# Side-chain variants of a minibinder against a cyanobacterial transporter-associated domain-containing protein

Target, a transporter-associated domain-containing protein from Cyanophyceae: MIAFEVYLNGEKLCTAGLRDLSVLTAILNWRQRQADAPAANPEELDAEDFRLYVGGMLNIAEGSREFLRWLDLNLEVGDEITIKIADANTVDIPIRREKVELNFSPRK

Starting minibinder, 89 residues: SSAESIALILELLKKVKENPKLTITRNVELGGFKGEATVFVKNGRLWVELEKGDWEISVSIPRKNRNAVPKLLMVVQDADMKLKRIKAQ

This is the structural model for those sequences.
Amino acid sequence: MIAFEVYLNGEKLCTAGLRDLSVLTAILNWRQRQADAPAANPEELDAEDFRLYVGGMLNIAEGSREFLRWLDLNLEVGDEITIKIADANTVDIPIRREKVELNFSPRK
Amino acid sequence: SSAESIALILELLKKVKENPKLTITRNVELGGFKGEATVFVKNGRLWVELEKGDWEISVSIPRKNRNAVPKLLMVVQDADMKLKRIKAQ
Repeated sequence: MIAFEVYLNGEKLCTAGLRDLSVLTAILNWRQRQADAPAANPEELDAEDFRLYVGGMLNIAEGSREFLRWLDLNLEVGDEITIKIADANTVDIPIRREKVELNFSPRK
Repeated sequence: SSAESIALILELLKKVKENPKLTITRNVELGGFKGEATVFVKNGRLWVELEKGDWEISVSIPRKNRNAVPKLLMVVQDADMKLKRIKAQ
């Protein structure tokens, strides 16, 4: 099955995937602080300002989705992320699953 | 392109989540269909509305959800794939 093999600083963190996912995604974010909202703890904020999320989504039914999470990490300047697209034999169990009802009304 | 439009929508989601007074509309292309994406906060929920004359998709998640941005982005990515299938017919 198609999966993402995810590495941090050469260490493999997960094989993220599931058969029948409609979306598998990895998002690396930098959140720059607003000038008028200084940090209470600079060390904690540096860790929160860089984030790696790896997750997926299943279509359950019309207006019903299930979200899957394999990774949700805080990172630092100097960290290296590698993501390999693989045809994996085995994948890791997601650390969280969440079912959500959405309003979804496409017009035709 | 769809990749550029999805990246733009990601930027809008991050911006509006941080500044909930904003409502931002931009031209996008998803699945080969040109349309508009509008991002805003209403009733404590972060919204994405994707619209072209004969189709509209409207979704939201609570703004305080730590993963609202990636979850809404996954809905947009799925919509892009569904629209590509419609275009190919």

The site lay mainly on the target's strands. Helix 2 of the binder covered a largely nonpolar patch formed by target V23, T25, I27, Y53, M57 and F67. The preceding binder loop met target R51 and D72, while binder strand 4 ran beside the target's C-terminal segment around F104. All structures and effects on binding were computed rather than measured.

Each variant was compared with the parent sequence, meaning the best design up to that point, and its mutations were carried forward only where stated.

## Helix 2 and the preceding loop

Variant 1 combined K14->R in helix 1 with D78->L in helix 2. K14 had grazed target N29 and W30, while D78 had rested on target M57 and hydrogen-bonded to target N59. Predicted affinity stood below that of the parent sequence. The complex could not be modelled reliably. Leucine cannot replace the aspartate's hydrogen bond, a plausible cost, although K14->R may also have contributed.

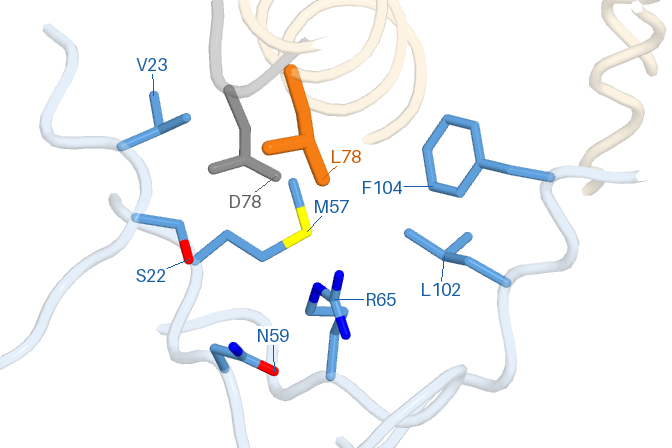
D78->L near target M57, N59 and R65, with the old side chain in gray, the new one in orange and target residues in blue. Each close-up shows one of several predicted models, with close polar atoms joined by dashes; some don't hold up in repeat predictions, and the text doesn't count them.

Variant 2 carried N67->H in the loop and V75->I in helix 2. N67 had hydrogen-bonded to target R51 and lain against target Y53, and V75 had only just reached target M57, F67 and L102. The binder was expected to grip the target about as tightly as the parent sequence did. H67 stayed on target Y53 but bonded to target R69 and D72 instead, and I75 sat more fully against the valine's neighbours. Exchanging polar partners and adding a little bulk apparently brought no net benefit.

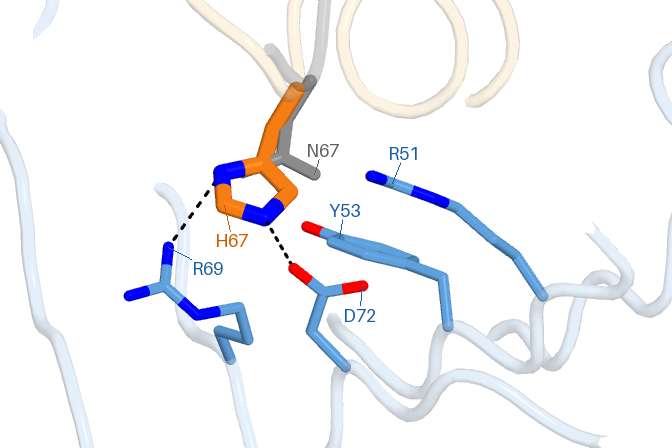
N67->H among target R51, Y53, R69 and D72.

Variant 3 paired R66->Q in the loop with K71->I in helix 2. R66 had lain along target R51 despite their like charges, with a backbone hydrogen bond to it and a salt bridge to target D72. K71 had leaned on target F67 and formed a salt bridge with target E98. In predicted binding, the variant underperformed the parent sequence. No dependable pose emerged, but neither new side chain is charged, so losing one or both salt bridges was a likely cause.

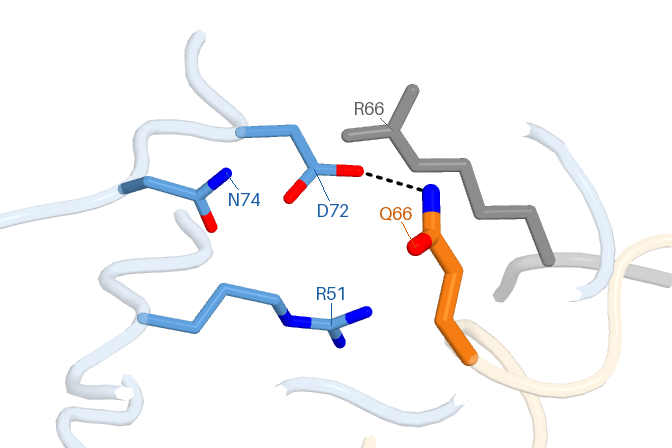
R66->Q beside target R51, D72 and N74.

Variant 4 introduced Q77->V alone, at a helix 2 position in contact with target V23. It showed essentially unchanged binding in the prediction. Valine kept that contact, suggesting that the glutamine's amide added little.

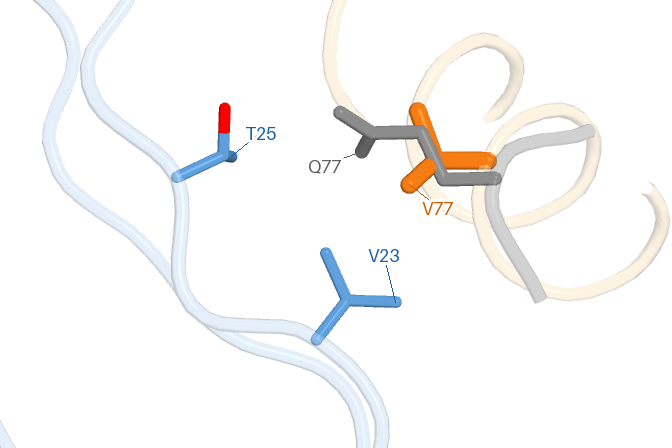
Q77->V next to target V23 and T25.

Variant 5 combined Q77->Y with S58->F in strand 4. Q77 had touched target V23, and S58 had brushed target N103 and F104. Following these mutations, the binder was predicted to bind more weakly. Its placement was uncertain. Either aromatic ring might have crowded the interface, which would fit the tolerance of the smaller valine at position 77.

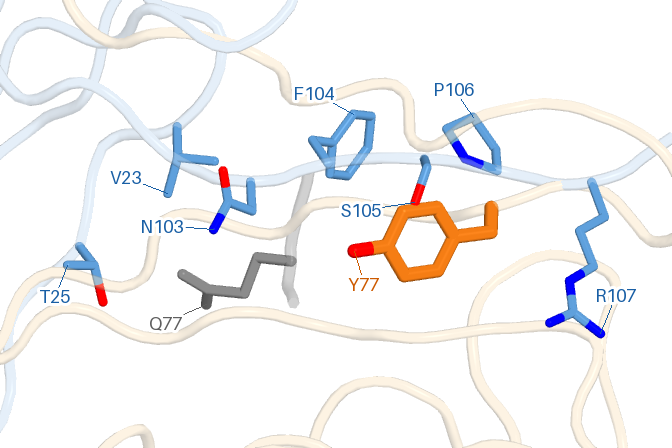
Q77->Y, with the variant laid onto the parent pose and target V23, T25 and N103 to R107 drawn.

## Helix 1 and strand 4

Variant 6 made the single mutation E18->Q in helix 1, where the glutamate had formed a salt bridge with target R31. It was no different from the parent sequence in computed binding. Q18 hydrogen-bonded to the backbone of target Q32 and met target R33 and Q34, which may have offset the lost charge pair.

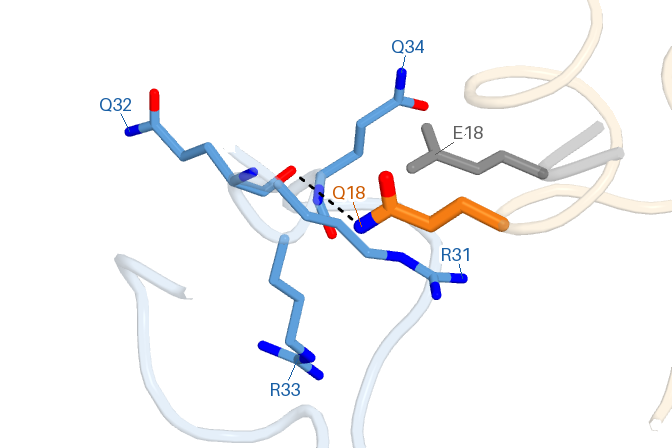
E18->Q alongside target R31, Q32, R33 and Q34.

Variant 7 placed I57->V and I61->K in strand 4. The isoleucines had rested against target F104 and F67, respectively. Modelled affinity fell below that of the parent sequence. No trustworthy structure was obtained. Placing a charge against the ring of target F67 was probably unfavorable, though the shorter side chain at position 57 could have shared the blame.

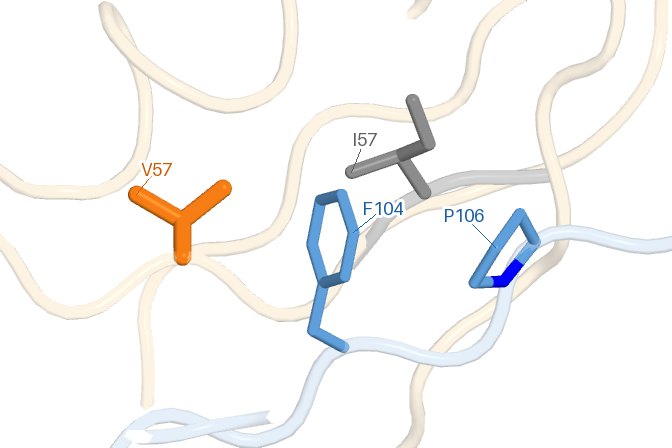
I57->V near target F104 and P106, with the variant superposed on the parent pose.

Variant 8 joined I57->W, again opposite target F104, to N19->Y at a loop position with no stable target contact. The binder was predicted to hold the target about as tightly as the parent sequence did. W57 still met target F104, and Y19 found no lasting partner. Position 57 thus seemed to accept a larger hydrophobic group without profiting from it.

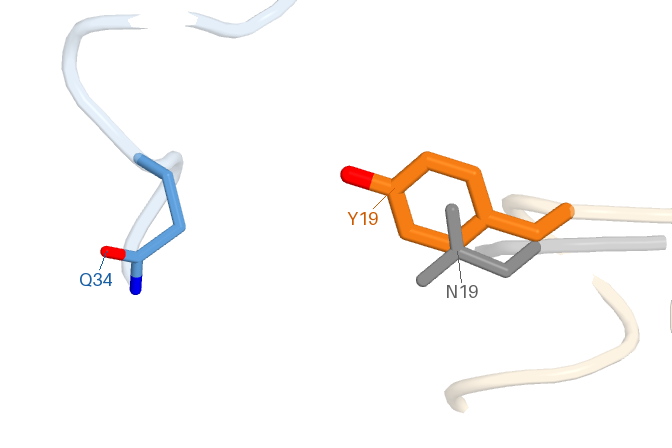
N19->Y shown with target Q34.

Variant 9 carried E56->S in strand 4 and L73->V in helix 2. E56 had skimmed target S105, P106 and R107, and L73 had sat on target I27. Its computed binding paralleled that of the parent sequence. S56 no longer reached target R107, while V73 retained the leucine's contact. Elsewhere, binder V59 met target F104 and binder Q77 hydrogen-bonded to target T25. Neither longer side chain appeared essential.

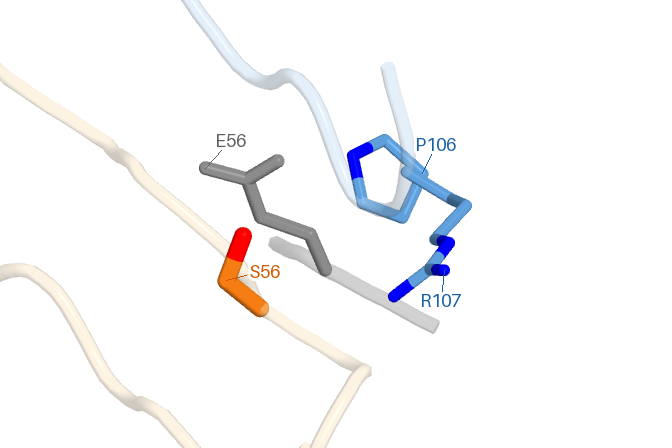
E56->S beside target P106 and R107.

## The helical face and its flanking loop

Variant 10 combined L10->K in helix 1 with A79->F in helix 2. Neither original residue had touched the target consistently. The variant showed better predicted binding and became the parent sequence. F79 now lay against target F104, whereas K10 had no regular partner in this structure. Binder W55 also engaged target F104 and S105, and binder G53 gained a backbone hydrogen bond to target R107, although binder E18 lost its salt bridge. Aromatic packing around target F104 was a plausible explanation, but the two mutations were not tested separately.

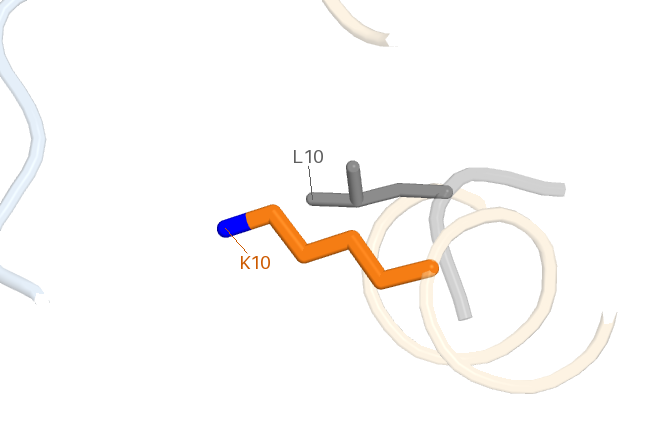
L10->K, with the old binder laid onto the new pose and no target residue near enough to draw.

Variant 11 paired N65->D in the loop with D78->E in helix 2. N65 had made marginal contact with target E98. In the current parent sequence, D78 had touched target M57, hydrogen-bonded to target S22 and formed a salt bridge with target R65. Following these mutations, the binder was expected to bind more strongly, and both were carried forward.

E78 kept the aspartate's interactions, added a hydrogen bond to target N59 and fitted against target S22, N59 and R65. Binder R66 gained a hydrogen bond to target N74, while binder D54 and W55 lost contacts with the target's C-terminal segment. The glutamate's reach may have helped. D65 sat near the like charge of target E98, but an indirect benefit through the loop could not be excluded.

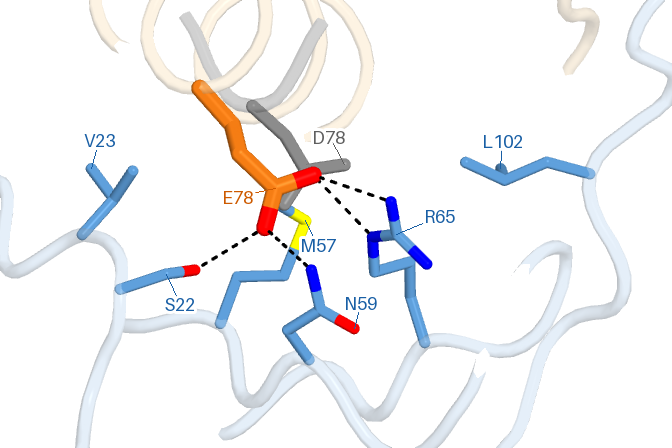
D78->E among target S22, M57, N59 and R65.

Variant 12 introduced M74->K alone in helix 2. The methionine had nestled among target V23, T25, Y53, G56, M57 and F67. This variant was predicted to be a far weaker binder than the parent sequence. It yielded no reliable pose. Lysine resembles methionine in length and flexibility, so the penalty probably came from burying a charge in a mostly nonpolar pocket.

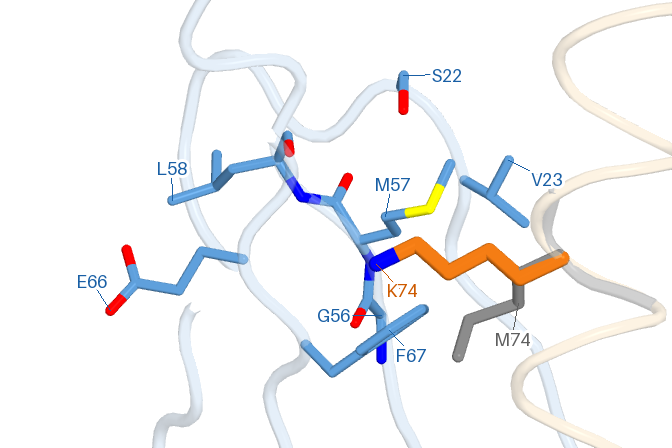
M74->K near target V23, G56, M57 and F67, with the variant overlaid on the parent pose.

Variant 13 combined E18->Q with N67->M. In the parent sequence, E18 had regained its salt bridge with target R31, and N67 had hydrogen-bonded to target R51 and D72 while touching target Y53. Predicted affinity stood level with that of the parent sequence. Q18 had no persistent contact, and M67 lay against target Y53 and D72 without the hydrogen bonds. Binder D54 and W55 recovered their contacts as binder K10, E56 and R66 each gave one up. As before, positions 18 and 67 appeared tolerant.

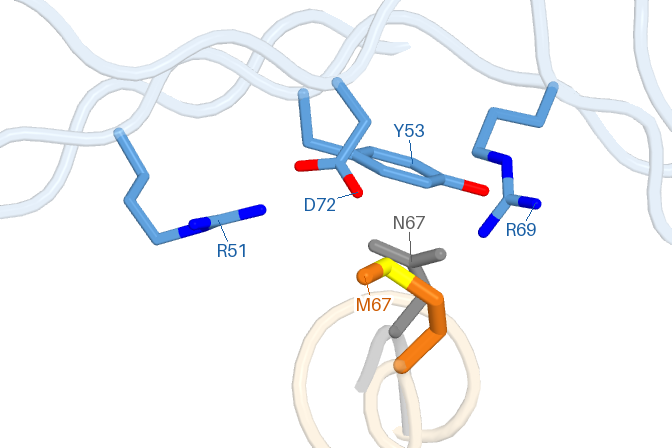
N67->M with target R51, Y53, R69 and D72.

## Strands 3 and 4 and the adjoining loops

Variant 14 carried E51->K in strand 3 and V59->I in strand 4. E51 had lightly touched target R107, and V59 had rested on target L102. The binder was expected to grip about as tightly as the parent sequence did. K51 made no lasting contact, and I59 stayed on target L102. The charge reversal may have mattered little because the original contact was so slight.

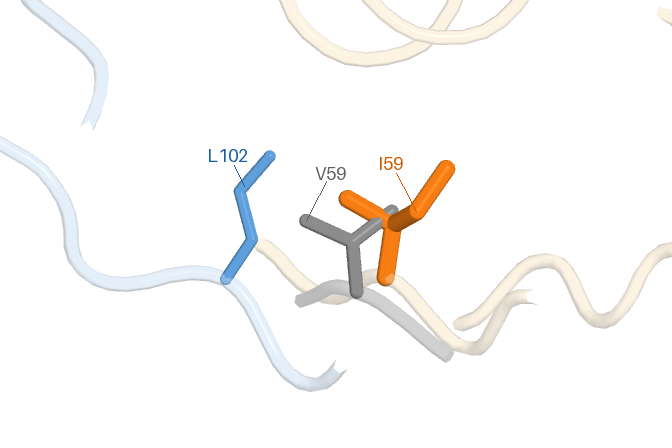
V59->I against target L102.

Variant 15 made the single mutation K52->V in strand 3, where the lysine had lacked a stable target partner. Its modelled binding outperformed that of the parent sequence, and V52 was retained. The valine only grazed target R107, too little to explain the result directly. Nearby, however, binder D54 and E56 formed backbone-to-backbone hydrogen bonds with target R107 and S105, respectively, and binder W55 returned to target F104. Contacts from binder K10 to target N29 and from binder V75 to target L102 were lost. Valine favors strand conformations, so it may have steadied this region for pairing with the target. Removing a positive charge near target R107 might also have helped.

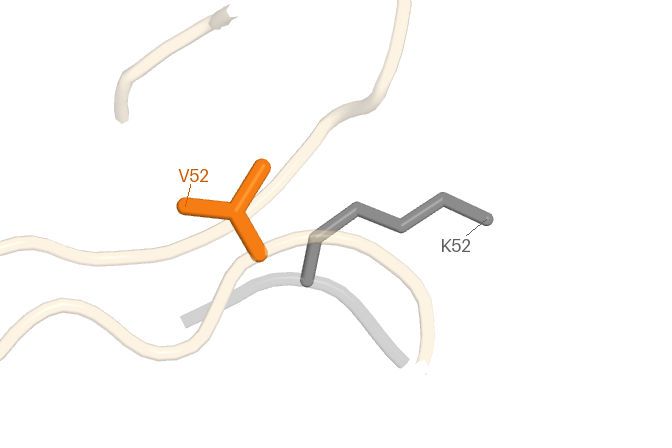
K52->V, with no target residue close enough to be shown.

Variant 16 paired R66->F with L73->F. R66 had lain along target R51 with a backbone hydrogen bond, formed a salt bridge with target D72 and hydrogen-bonded to target N74. L73 by then had only brushed target I27. The variant showed much poorer predicted binding. F66 still touched target R51 but made none of the polar interactions, while F73 remained as marginal as the leucine. The contacts pointed to position 66, although its effect was not isolated.

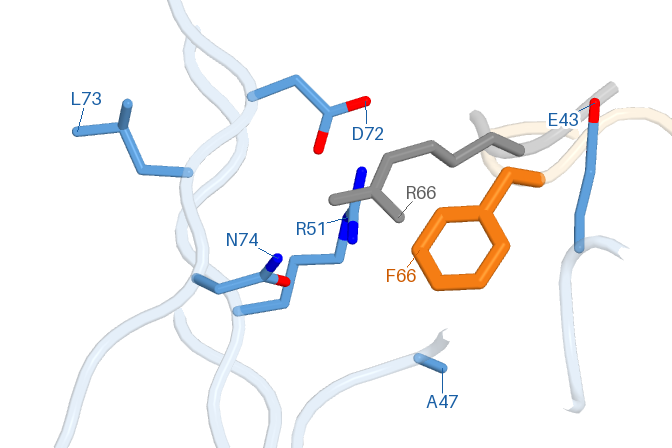
R66->F near target R51, D72 and N74.

Variant 17 combined K14->D in helix 1 with I61->V in strand 4. K14 had just reached target N29 and W30, and I61 had contacted target F67 and V100. Following these mutations, the binder was predicted to bind more strongly, and both entered the parent sequence. D14 had no regular contact, V61 kept only target F67, and binder K10 recovered its hydrogen bond to target N29. These contacts did not clearly explain the gain. D14 might have oriented binder K10, one helical turn away, or valine might have suited the strand better.

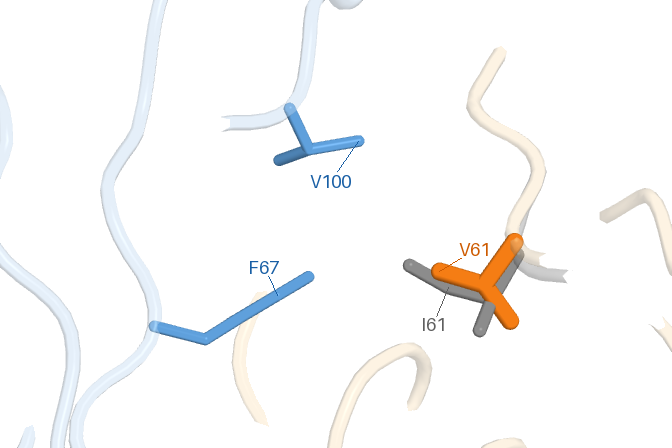
I61->V beside target F67 and V100.

Variant 18 altered two loops with G53->D and R66->W. G53 had made a backbone hydrogen bond to target R107, and R66 had engaged target R51, D72 and N74. The variant was computed to be a far weaker binder than the parent sequence. D53 preserved its bond, whereas W66 merely leaned on target R51. As with phenylalanine, an aromatic ring apparently could not replace the arginine's polar network, though losing a flexible glycine may have added to the cost.

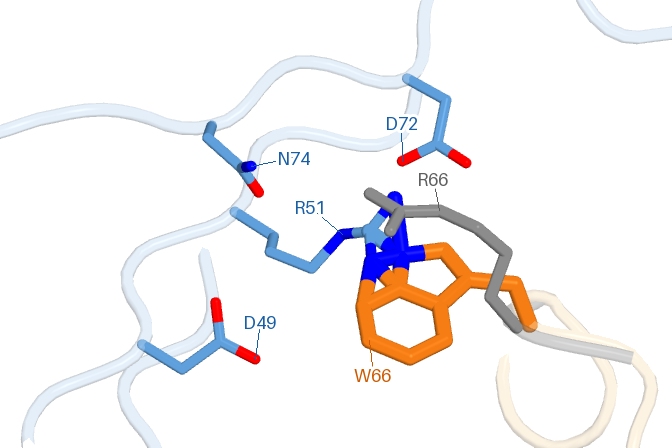
R66->W among target D49, R51, D72 and N74.

Variant 19 carried I57->L and E78->D. I57 had touched target F104, while E78 had rested on target M57, hydrogen-bonded to target S22 and N59 and paired with target R65. Predicted affinity stood about level with that of the parent sequence. L57 stayed on target F104, and D78 lost target S22 but kept the other partners. Either acid therefore seemed adequate, which cautioned against crediting the gain in variant 11 to glutamate alone.

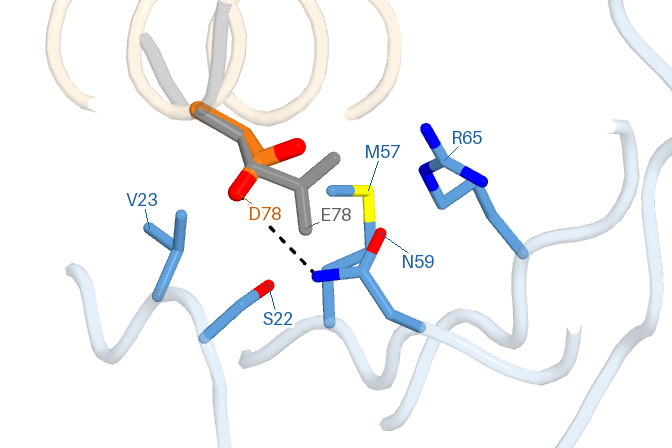
E78->D near target S22, M57, N59 and R65.

## The interface as a whole

The best design overall was variant 17, which was predicted to bind far better than the starting design and had a confidently modelled interface. It carried L10->K, K14->D, K52->V, I61->V, N65->D, D78->E and A79->F.

Final sequence: SSAESIALIKELLDKVKENPKLTITRNVELGGFKGEATVFVKNGRLWVELEVGDWEISVSVPRKDRNAVPKLLMVVQEFDMKLKRIKAQ

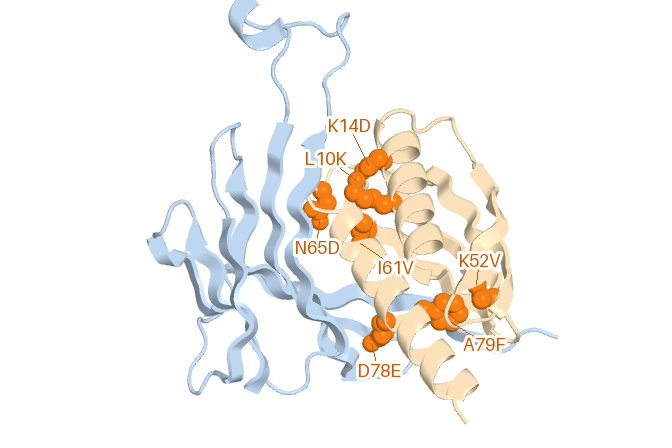
The final complex, with the target in pale blue, the binder in pale orange and side chains that differ from the start as orange spheres.

The predictions favored a nonpolar core with polar anchors at its edges. At the centre, binder M74 filled the pocket lined by target V23, Y53, M57 and F67. On one side, arginine was favored at binder position 66, reaching target D72 and N74, since every variant that replaced it fared worse, though each carried a second mutation. On the other, an acidic residue at binder position 78 suited target N59 and R65. Binder K71 supplied a further salt bridge, to target E98.

Along the target's C-terminal segment, the favored designs surrounded target F104 with hydrophobic side chains at binder positions 55, 57 and 79. They also paired backbone to backbone with the target, apparently helped by valine at binder position 52. Binder positions 18 and 67 tolerated the substitutions tried.

The predictions argued most strongly against lysine at binder position 74 and aromatic residues at position 66. On less certain evidence from paired mutations, they also disfavored a charge at binder position 61, nonpolar replacements at 71 and 78, and bulky rings at 58 and 77.